# Designing a minibinder against a Bacteroides phosphopantetheinyl transferase

The target was a Bacteroides protein of the 4'-phosphopantetheinyl transferase superfamily. Its binding site spanned several helices and neighbouring loops, mixing charged and hydrophobic side chains. All structures and binding effects described here were computed, and none was measured.

Target sequence: MKLIFELDNIKIWGEEICLQPDEPMRAAEQRTAAEMVRSIFGPDFAIDHNTDGAPEVHGTGAEISVSHGAGMVIIAVAPEGHHIGVDIEAPRPQLQRVARRFVSADDSASLSLLQLWTGKEAAFKAAGISGLYISDIPITGSGSSAVAHLPDGRLLSVHYHDMPERSLIALAEGGDGSPAGSKP

Starting binder, 66 residues: QPEFLKDRWGYRRLLRFFEQQQQQAQQNGDPITLEEFRDFFELFFPHYPADDADELYRYLLAAFQQ

Structure prediction before any mutation:
């Protein structure tokens, strides 16, 4: 397990998925994520899921976001109260074929389809809005920094990090440390 | 029971996306095709059998036509 990058108080950890004999990929993803959580937080910590299915780790004073793709599991870790979301993707021919279904007229034309997809997925995770559609999240900007526009009027910062094999990580974060609808 | 259903986060996102496309299709006459649905299923659930996508698509079409 290694630190891939860090942005302010947000750390992005990564681990390659090593399949065991006859192990399904989803089981390997879950095992790898569990091992990472134990390495980051300690042996007594585990991933739980909230009612929407989003991953959480209780008792750490931290927020997490989990993604798997490109043969890896990545876990974003931020201080309690941060709105974060992370997504990792390899280049996918499917993105071009279905671009008309997820690309918004308000998306910046300079962003690649991989940037738009990963940015919208990360922003969806950070938003914490039940019932949000990824096509309802325009992404504007250029290069490695962008902005996701939530339907409730919030703006999320989106940061792109290049990975081997032209894969990409998108990190979305609100920057204020106050989660929507969350109370101590 | 298909394994992708255990990923509730992914399943809810795919279901919500399908609902949105079907609602738009009532006005624009452009429903999501099976080929497009297979592509989204692969994006949300890589490494799952292609037959799972086809079965889910047929199920959702029937459910949303009621």
């Amino acid at each position: 397990m290694k630190l891939i990058f860090e942005l302010d108080n947000i750390k992005i950890w990564g681990e390659e998925i090593c399949l065991q004999p006859d192990e399904p990929m989803r089981a390997a993803e879950q095992r790898t994520a569990a091992e990472m959580v134990r390495s980051i937080f300690g042996p007594d910590f585990a991933i739980d899921h909230n009612t929407d299915g989003a991953p959480e780790v209780h008792g750490t004073g931290a927020e997490i976001s989990v993604s798997h793709g490109a043969g890896m599991v990545i876990i974003a870790v931020a201080p309690e109260g941060h709105h974060i979301g992370v997504d990792i993707e390899a280049p996918r021919p499917q993105l071009q074929r279905v671009a008309r279904r997820f690309v918004s007229a308000d998306d910046s034309a300079s962003l690649s389809l991989l940037q738009l997809w990963t940015g919208k997925e990360a922003a969806f995770k950070a938003a914490g809005i039940s019932g949000l559609y990824i096509s309802d999240i325009p992404i504007t900007g250029s290069g490695s920094s962008a902005v996701a526009h939530l339907p409730d009027g919030r703006l999320l910062s989106v940061h792109y990090h290049d990975m081997p094999e032209r894969s990409l990580i998108a990190l979305a974060e609100g920057g204020d440390g106050s989660p929507a609808g969350s109370k101590p | 029971q298909p394994e992708f259903l255990k990923d509730r986060w992914g399943y809810r996102r795919l279901l919500r996306f399908f609902e949105q496309q079907q609602q738009q299709a009532q006005q624009n006459g452009d429903p999501i095709t099976l080929e497009e649905f297979r592509d989204f299923f692969e994006l949300f659930f890589p490494h799952y059998p292609a037959d799972d996508a086809d079965e889910l698509y047929r199920y959702l079409l029937a459910a949303f036509q009621q």

Each trial made several replacements at once in the running best, so individual contributions could only be inferred.

## Trial 1: D7E, Q21E, E36W

The binder's D7 formed a salt bridge with target R26, and Q21 hydrogen-bonded to target R101. E36 lay against target V98 and paired with R100 and R101.

These replacements severely compromised predicted affinity and were discarded. E7 kept its salt bridge and E21 gained one, but W36 lost both of glutamate's and left V98. A bulky ring may have fitted this charged patch poorly.

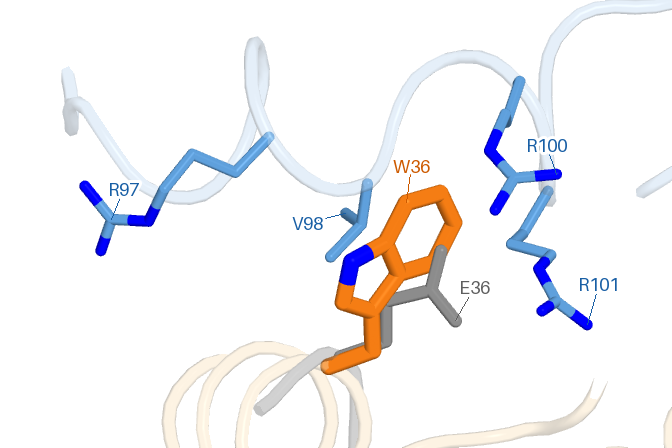
E36W beside target V98, R100 and R101, with the old side chain gray, the new one orange and target residues blue. These views use one predicted model apiece and draw its polar contacts as dashes; the text follows the consensus of the predictions, so the two can differ.

## Trial 2: W9E, R16L, F44Y

In the first helix, W9 rested on target D52, G53, A54, F124 and K125, while R16 hydrogen-bonded to the backbone of target G131. In the second, F44 touched target W117.

The swaps left a stronger predicted binder, which became the running best. Y44 retained W117 and added hydrogen bonds to target E121 and Y133, plausibly through its hydroxyl. L16 gave target F124 a hydrophobic partner. E9 only grazed the surface, though its charge may have suited K125.

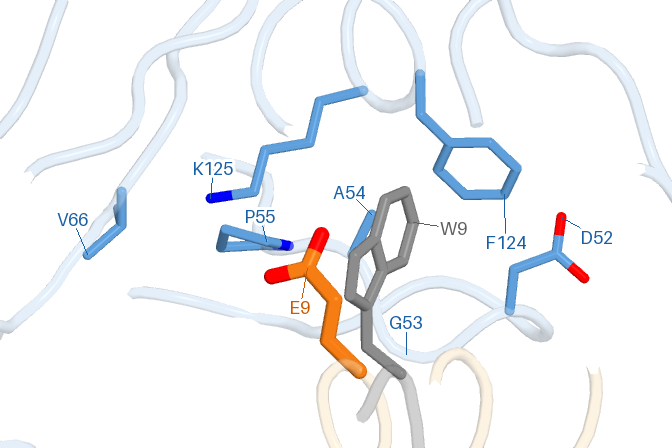
W9E near target D52, G53, A54, F124 and K125.

## Trial 3: Q21D, L43Q, Y44W

Binder Q21 hydrogen-bonded to target R101, and L43 nestled among target R92, Q94, L95 and W117. Y44 linked target W117, E121 and Y133.

Relative to the running best, the modelled association weakened greatly, and the set was dropped. D21 gained a salt bridge, Q43 hydrogen-bonded to target E89 and Q94, and W44 lost Y133. The new polar bonds probably could not repay the loss of leucine from a largely hydrophobic pocket.

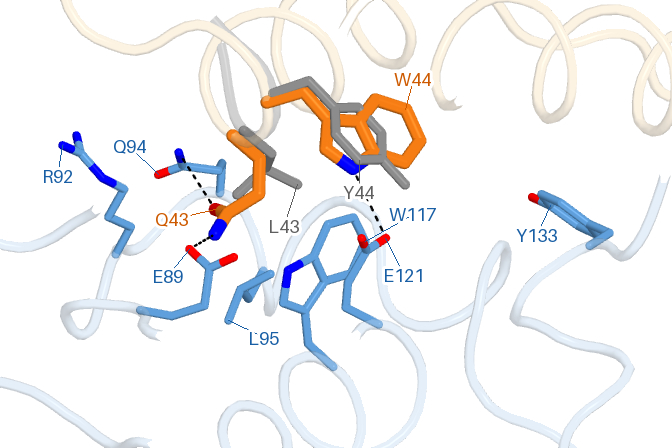
L43Q and Y44W with target E89, Q94, L95, W117, E121 and Y133.

## Trial 4: F17Y, E36I, D39V

Binder F17 touched target R101 and Y133. On the second helix, E36 paired with target R100 and R101, and D39 with R97.

The variant came out behind the running best in the prediction. Y17 lost Y133, while I36 and V39 kept contact with target V98 but gave up their salt bridges. Stripping two acids from beside these arginines was a plausible cost.

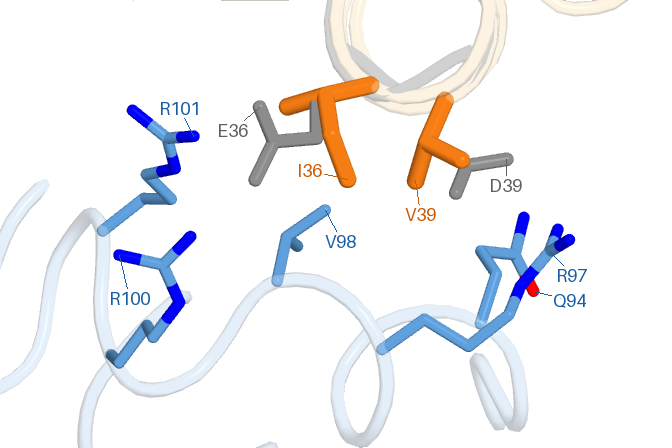
D39V and E36I facing target R97, V98, R100 and R101.

## Trial 5: K6W, R12N, D39Q

Binder K6 brushed target R26. R12 bonded to target D52 and S130, and D39 paired with target R97.

Predicted affinity stayed about the same, and the running best stood. W6 remained peripheral, N12 hydrogen-bonded to the D52 backbone, and Q39 to R97. Hydrogen bonds apparently could stand in for both salt bridges.

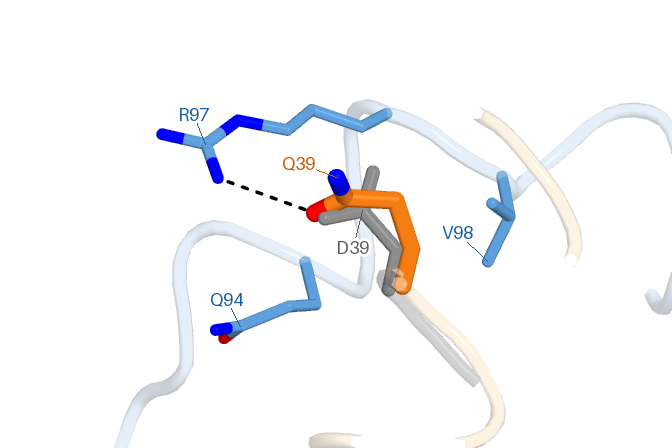
D39Q beside target Q94, R97 and V98.

## Trial 6: E3Q, E36Q, D39E

Binder E3 skimmed target P24, while E36 and D39 engaged target R97, R100 and R101.

The replacements reduced computed affinity and were not kept. Q3 had no lasting contact. E39 preserved the R97 salt bridge, but Q36 offered just a hydrogen bond to R101 in place of its charge pairs, which may have contributed.

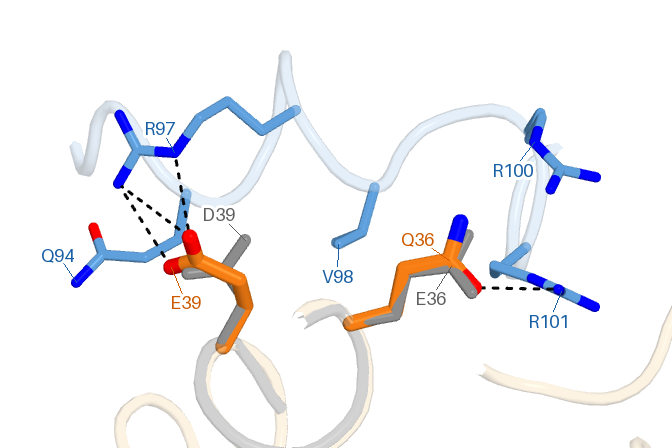
D39E and E36Q near target R97, V98, R100 and R101.

## Trial 7: E3Q, R12E, E36D, Y44R

Binder E3 lay at the margin, R12 paired with target D52, and E36 with R100 and R101. Y44 leaned on target W117 and bonded to E121 and Y133.

This combination compromised predicted affinity and was set aside. D36 kept both salt bridges, suggesting the cost lay elsewhere. E12 put an acid near D52 and nearly lost contact, while R44 paired with E121 but abandoned W117 and Y133.

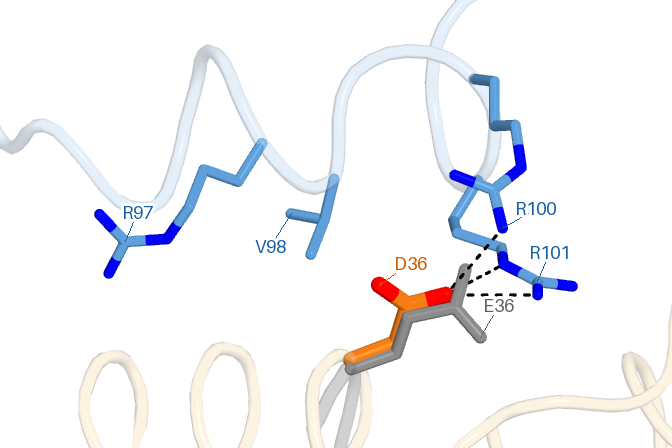
E36D with target V98, R100 and R101.

## Trial 8: I32Y, L43H, Y48H

The binder's loop residues I32 and Y48 grazed target R101 and R26, respectively. L43 occupied the pocket beside target L95 and W117.

The swaps left a much weaker predicted binder, which was rejected. Y32 settled against R101, and H48 lost contact. H43 hydrogen-bonded to W117 but left R92, Q94 and L95, again suggesting that the pocket preferred a hydrophobic occupant.

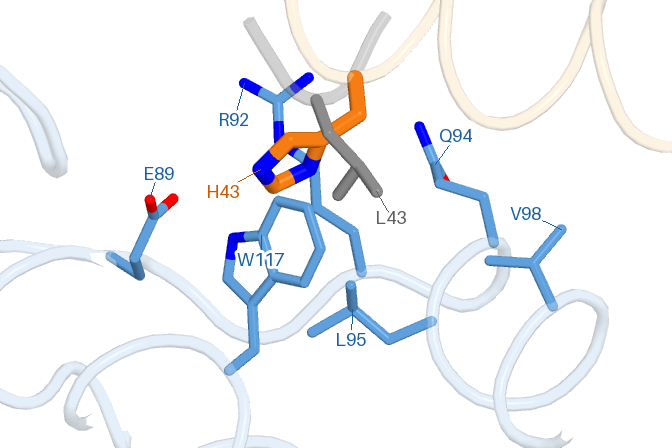
L43H among target R92, Q94, L95 and W117.

## Trial 9: R12H, E36F, L43W

Binder R12 paired with target D52, and E36 with R100 and R101. L43 touched target R92, Q94, L95 and W117.

The modelled association was essentially unaltered, so the running best remained. H12 stayed against D52, and F36 lay on V98 and R101. W43 kept all of leucine's partners and reached target E89. The salt bridges at position 36 thus seemed dispensable here, perhaps offset by aromatic packing.

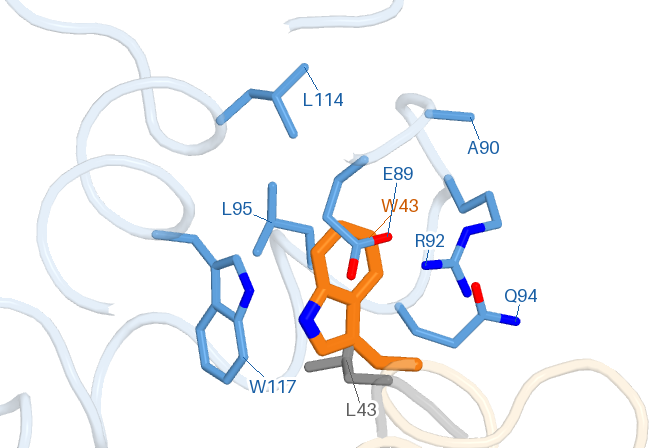
L43W among target E89, R92, Q94, L95 and W117.

## Trial 10: D7N, E36L, E42K, L43F

The binder's D7 paired with target R26, E36 with R100 and R101, and E42 with R92. L43 sat beside target W117.

In the computation, this variant fell behind the running best. F43 preserved the pocket contacts, but N7, L36 and K42 all lost salt bridges. Removing three acids and adding a lysine probably suited the arginine-rich surface poorly.

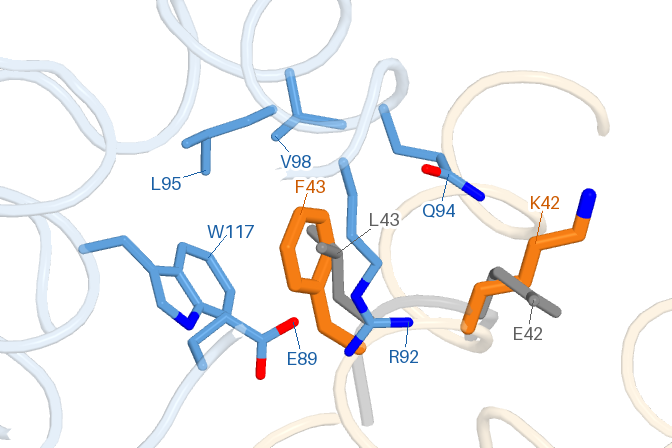
L43F and E42K near target R92, Q94, L95 and W117.

## Trial 11: E3P, D30E, E42R, L43A

Binder E3 was peripheral, and D30, between the first two helices, paired with target R100 and R101. E42 paired with target R92, and L43 filled the adjacent pocket.

Expected affinity decreased sharply, and nothing was retained. E30 lost the R101 salt bridge, R42 approached the like-charged target R97, and A43 reached only W117. An underfilled pocket and repulsion were both likely penalties.

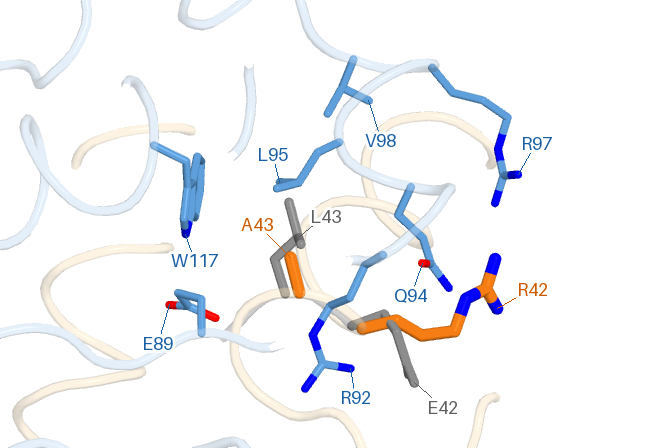
L43A and E42R with target R92, L95, R97 and W117.

## Trial 12: R13A, E36R, D39S

Binder R13 paired with target E121 and rested on F124, near K125. E36 and D39 faced target R97, R100 and R101.

The replacements greatly reduced predicted affinity and were discarded. The binder could not be placed reliably, so new contacts were unknown. Losing three charged anchors while setting an arginine among arginines may have been responsible.

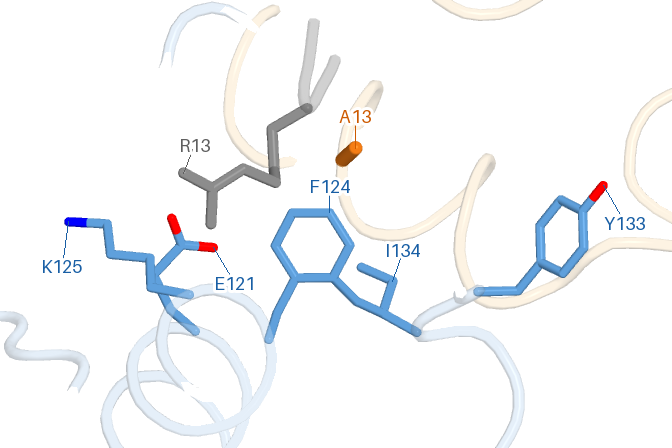
R13A near target E121, F124 and K125.

## Trial 13: L5M, Q20E, Q24K, E42Q

Binder L5 and Q24 had no stable contacts. Q20 touched target Y133 and hydrogen-bonded to S135 and D136, while E42 paired with target R92.

These changes boosted predicted affinity, giving a new running best. E20 accepted hydrogen bonds from the backbone of target I134 and S135, K24 bonded to S135, and binder E19 now engaged Y133. Q42 traded its salt bridge for a hydrogen bond to target Q94, and M5 stayed clear. A firmer grip on the Y133 loop was the likeliest explanation.

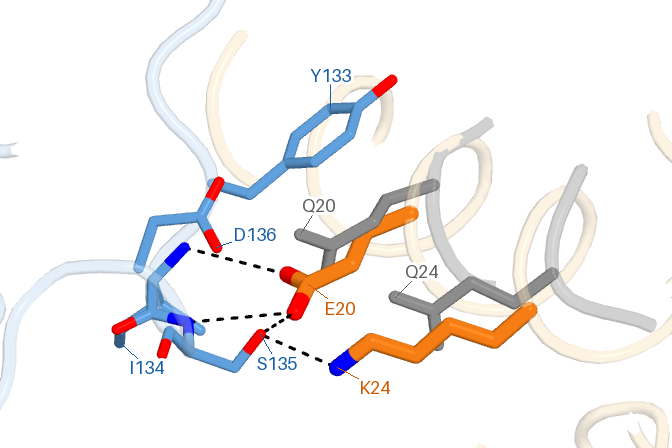
Q20E and Q24K beside target Y133, I134, S135 and D136.

## Trial 14: F4Y, G10P, F17V

Binder F4 and G10 made no persistent target contact, whereas F17 lay against target R101 and I134.

The swaps yielded a stronger predicted binder, which became the running best. None of the new residues touched the target consistently, so their contacts did not explain the gain. Proline may have stiffened the start of the first helix, and binder K6 gained a backbone hydrogen bond to target R26.

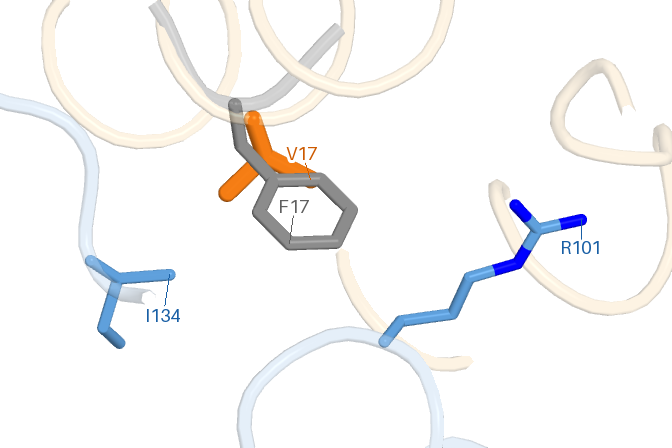
F17V near target R101 and I134.

## Trial 15: K6D, K24S, I32E, L43N

Binder K6 bonded through its backbone to target R26, and K24 to target S135. I32 brushed target R101, and L43 occupied the W117 pocket.

The predicted association weakened drastically, and the variant was dropped. No trustworthy arrangement of the complex emerged, but the result matched the earlier ones with small or polar residues at position 43.

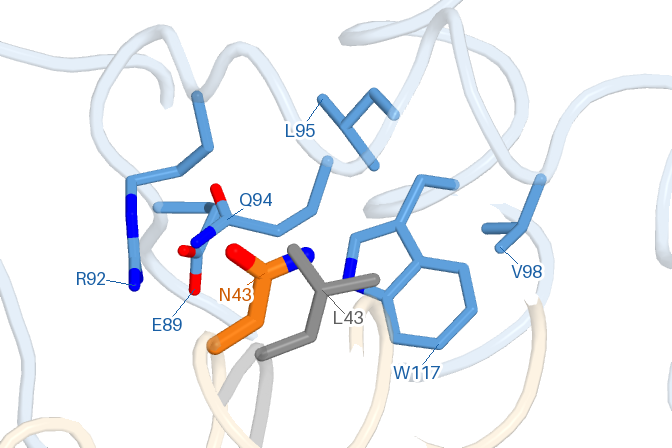
L43N, laid onto the earlier design's pose, among target R92, Q94, L95 and W117.

## Trial 16: E9K, K24R, F40L, Q42M

Binder E9 touched target A54 and K125, and K24 bonded to S135. F40 covered target V98, R101 and W117, while Q42 hydrogen-bonded to Q94.

The variant was predicted to trail the running best and was not adopted. R24 gained a salt bridge to target D136, but K9 sat near the like-charged K125, L40 lost R101, and M42 lost the Q94 hydrogen bond. Any of these three could have outweighed that gain.

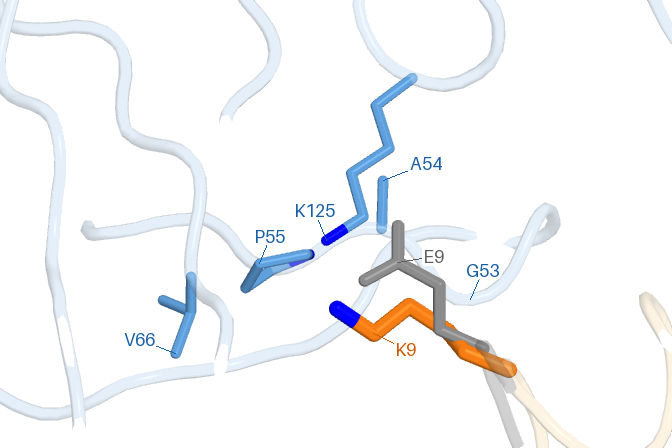
E9K near target G53, A54 and K125.

## The final design

The best design came from trial 14 and carried F4Y, L5M, W9E, G10P, R16L, F17V, Q20E, Q24K, E42Q and F44Y. It was predicted to bind far better than the start, with a confidently modelled interface.

Final sequence: QPEYMKDREPYRRLLLVFEEQQQKAQQNGDPITLEEFRDFFQLYFPHYPADDADELYRYLLAAFQQ

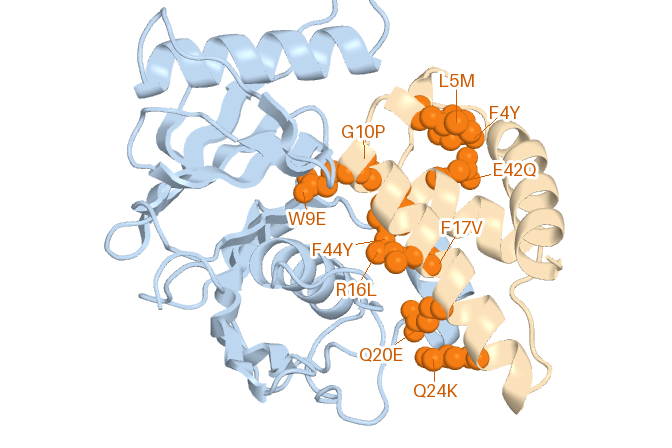
The final complex, with the target pale blue, the binder pale orange and side chains differing from the start as orange spheres.

## What this target wants

The predictions favored a hydrophobic centre of binder F40, L43 and Y44 against target L95, V98 and W117, with the tyrosine also bonding to E121. Position 43 accommodated tryptophan in one combination, but every variant with a small or polar residue there fared far worse.

Around this centre, they favored acidic D30, E36 and D39 facing target R97, R100 and R101, although F36 and Q39 each appeared in a variant that held level. Glutamine served at 21 and 42. Along the first helix, the favored design placed R13 against target E121, L16 on F124, and the polar E20 and K24 on the Y133 to S135 loop.

The predictions argued against positive charge at binder positions 9, 36 and 42, and against acids at 12 and 21, though each was seen only alongside other replacements.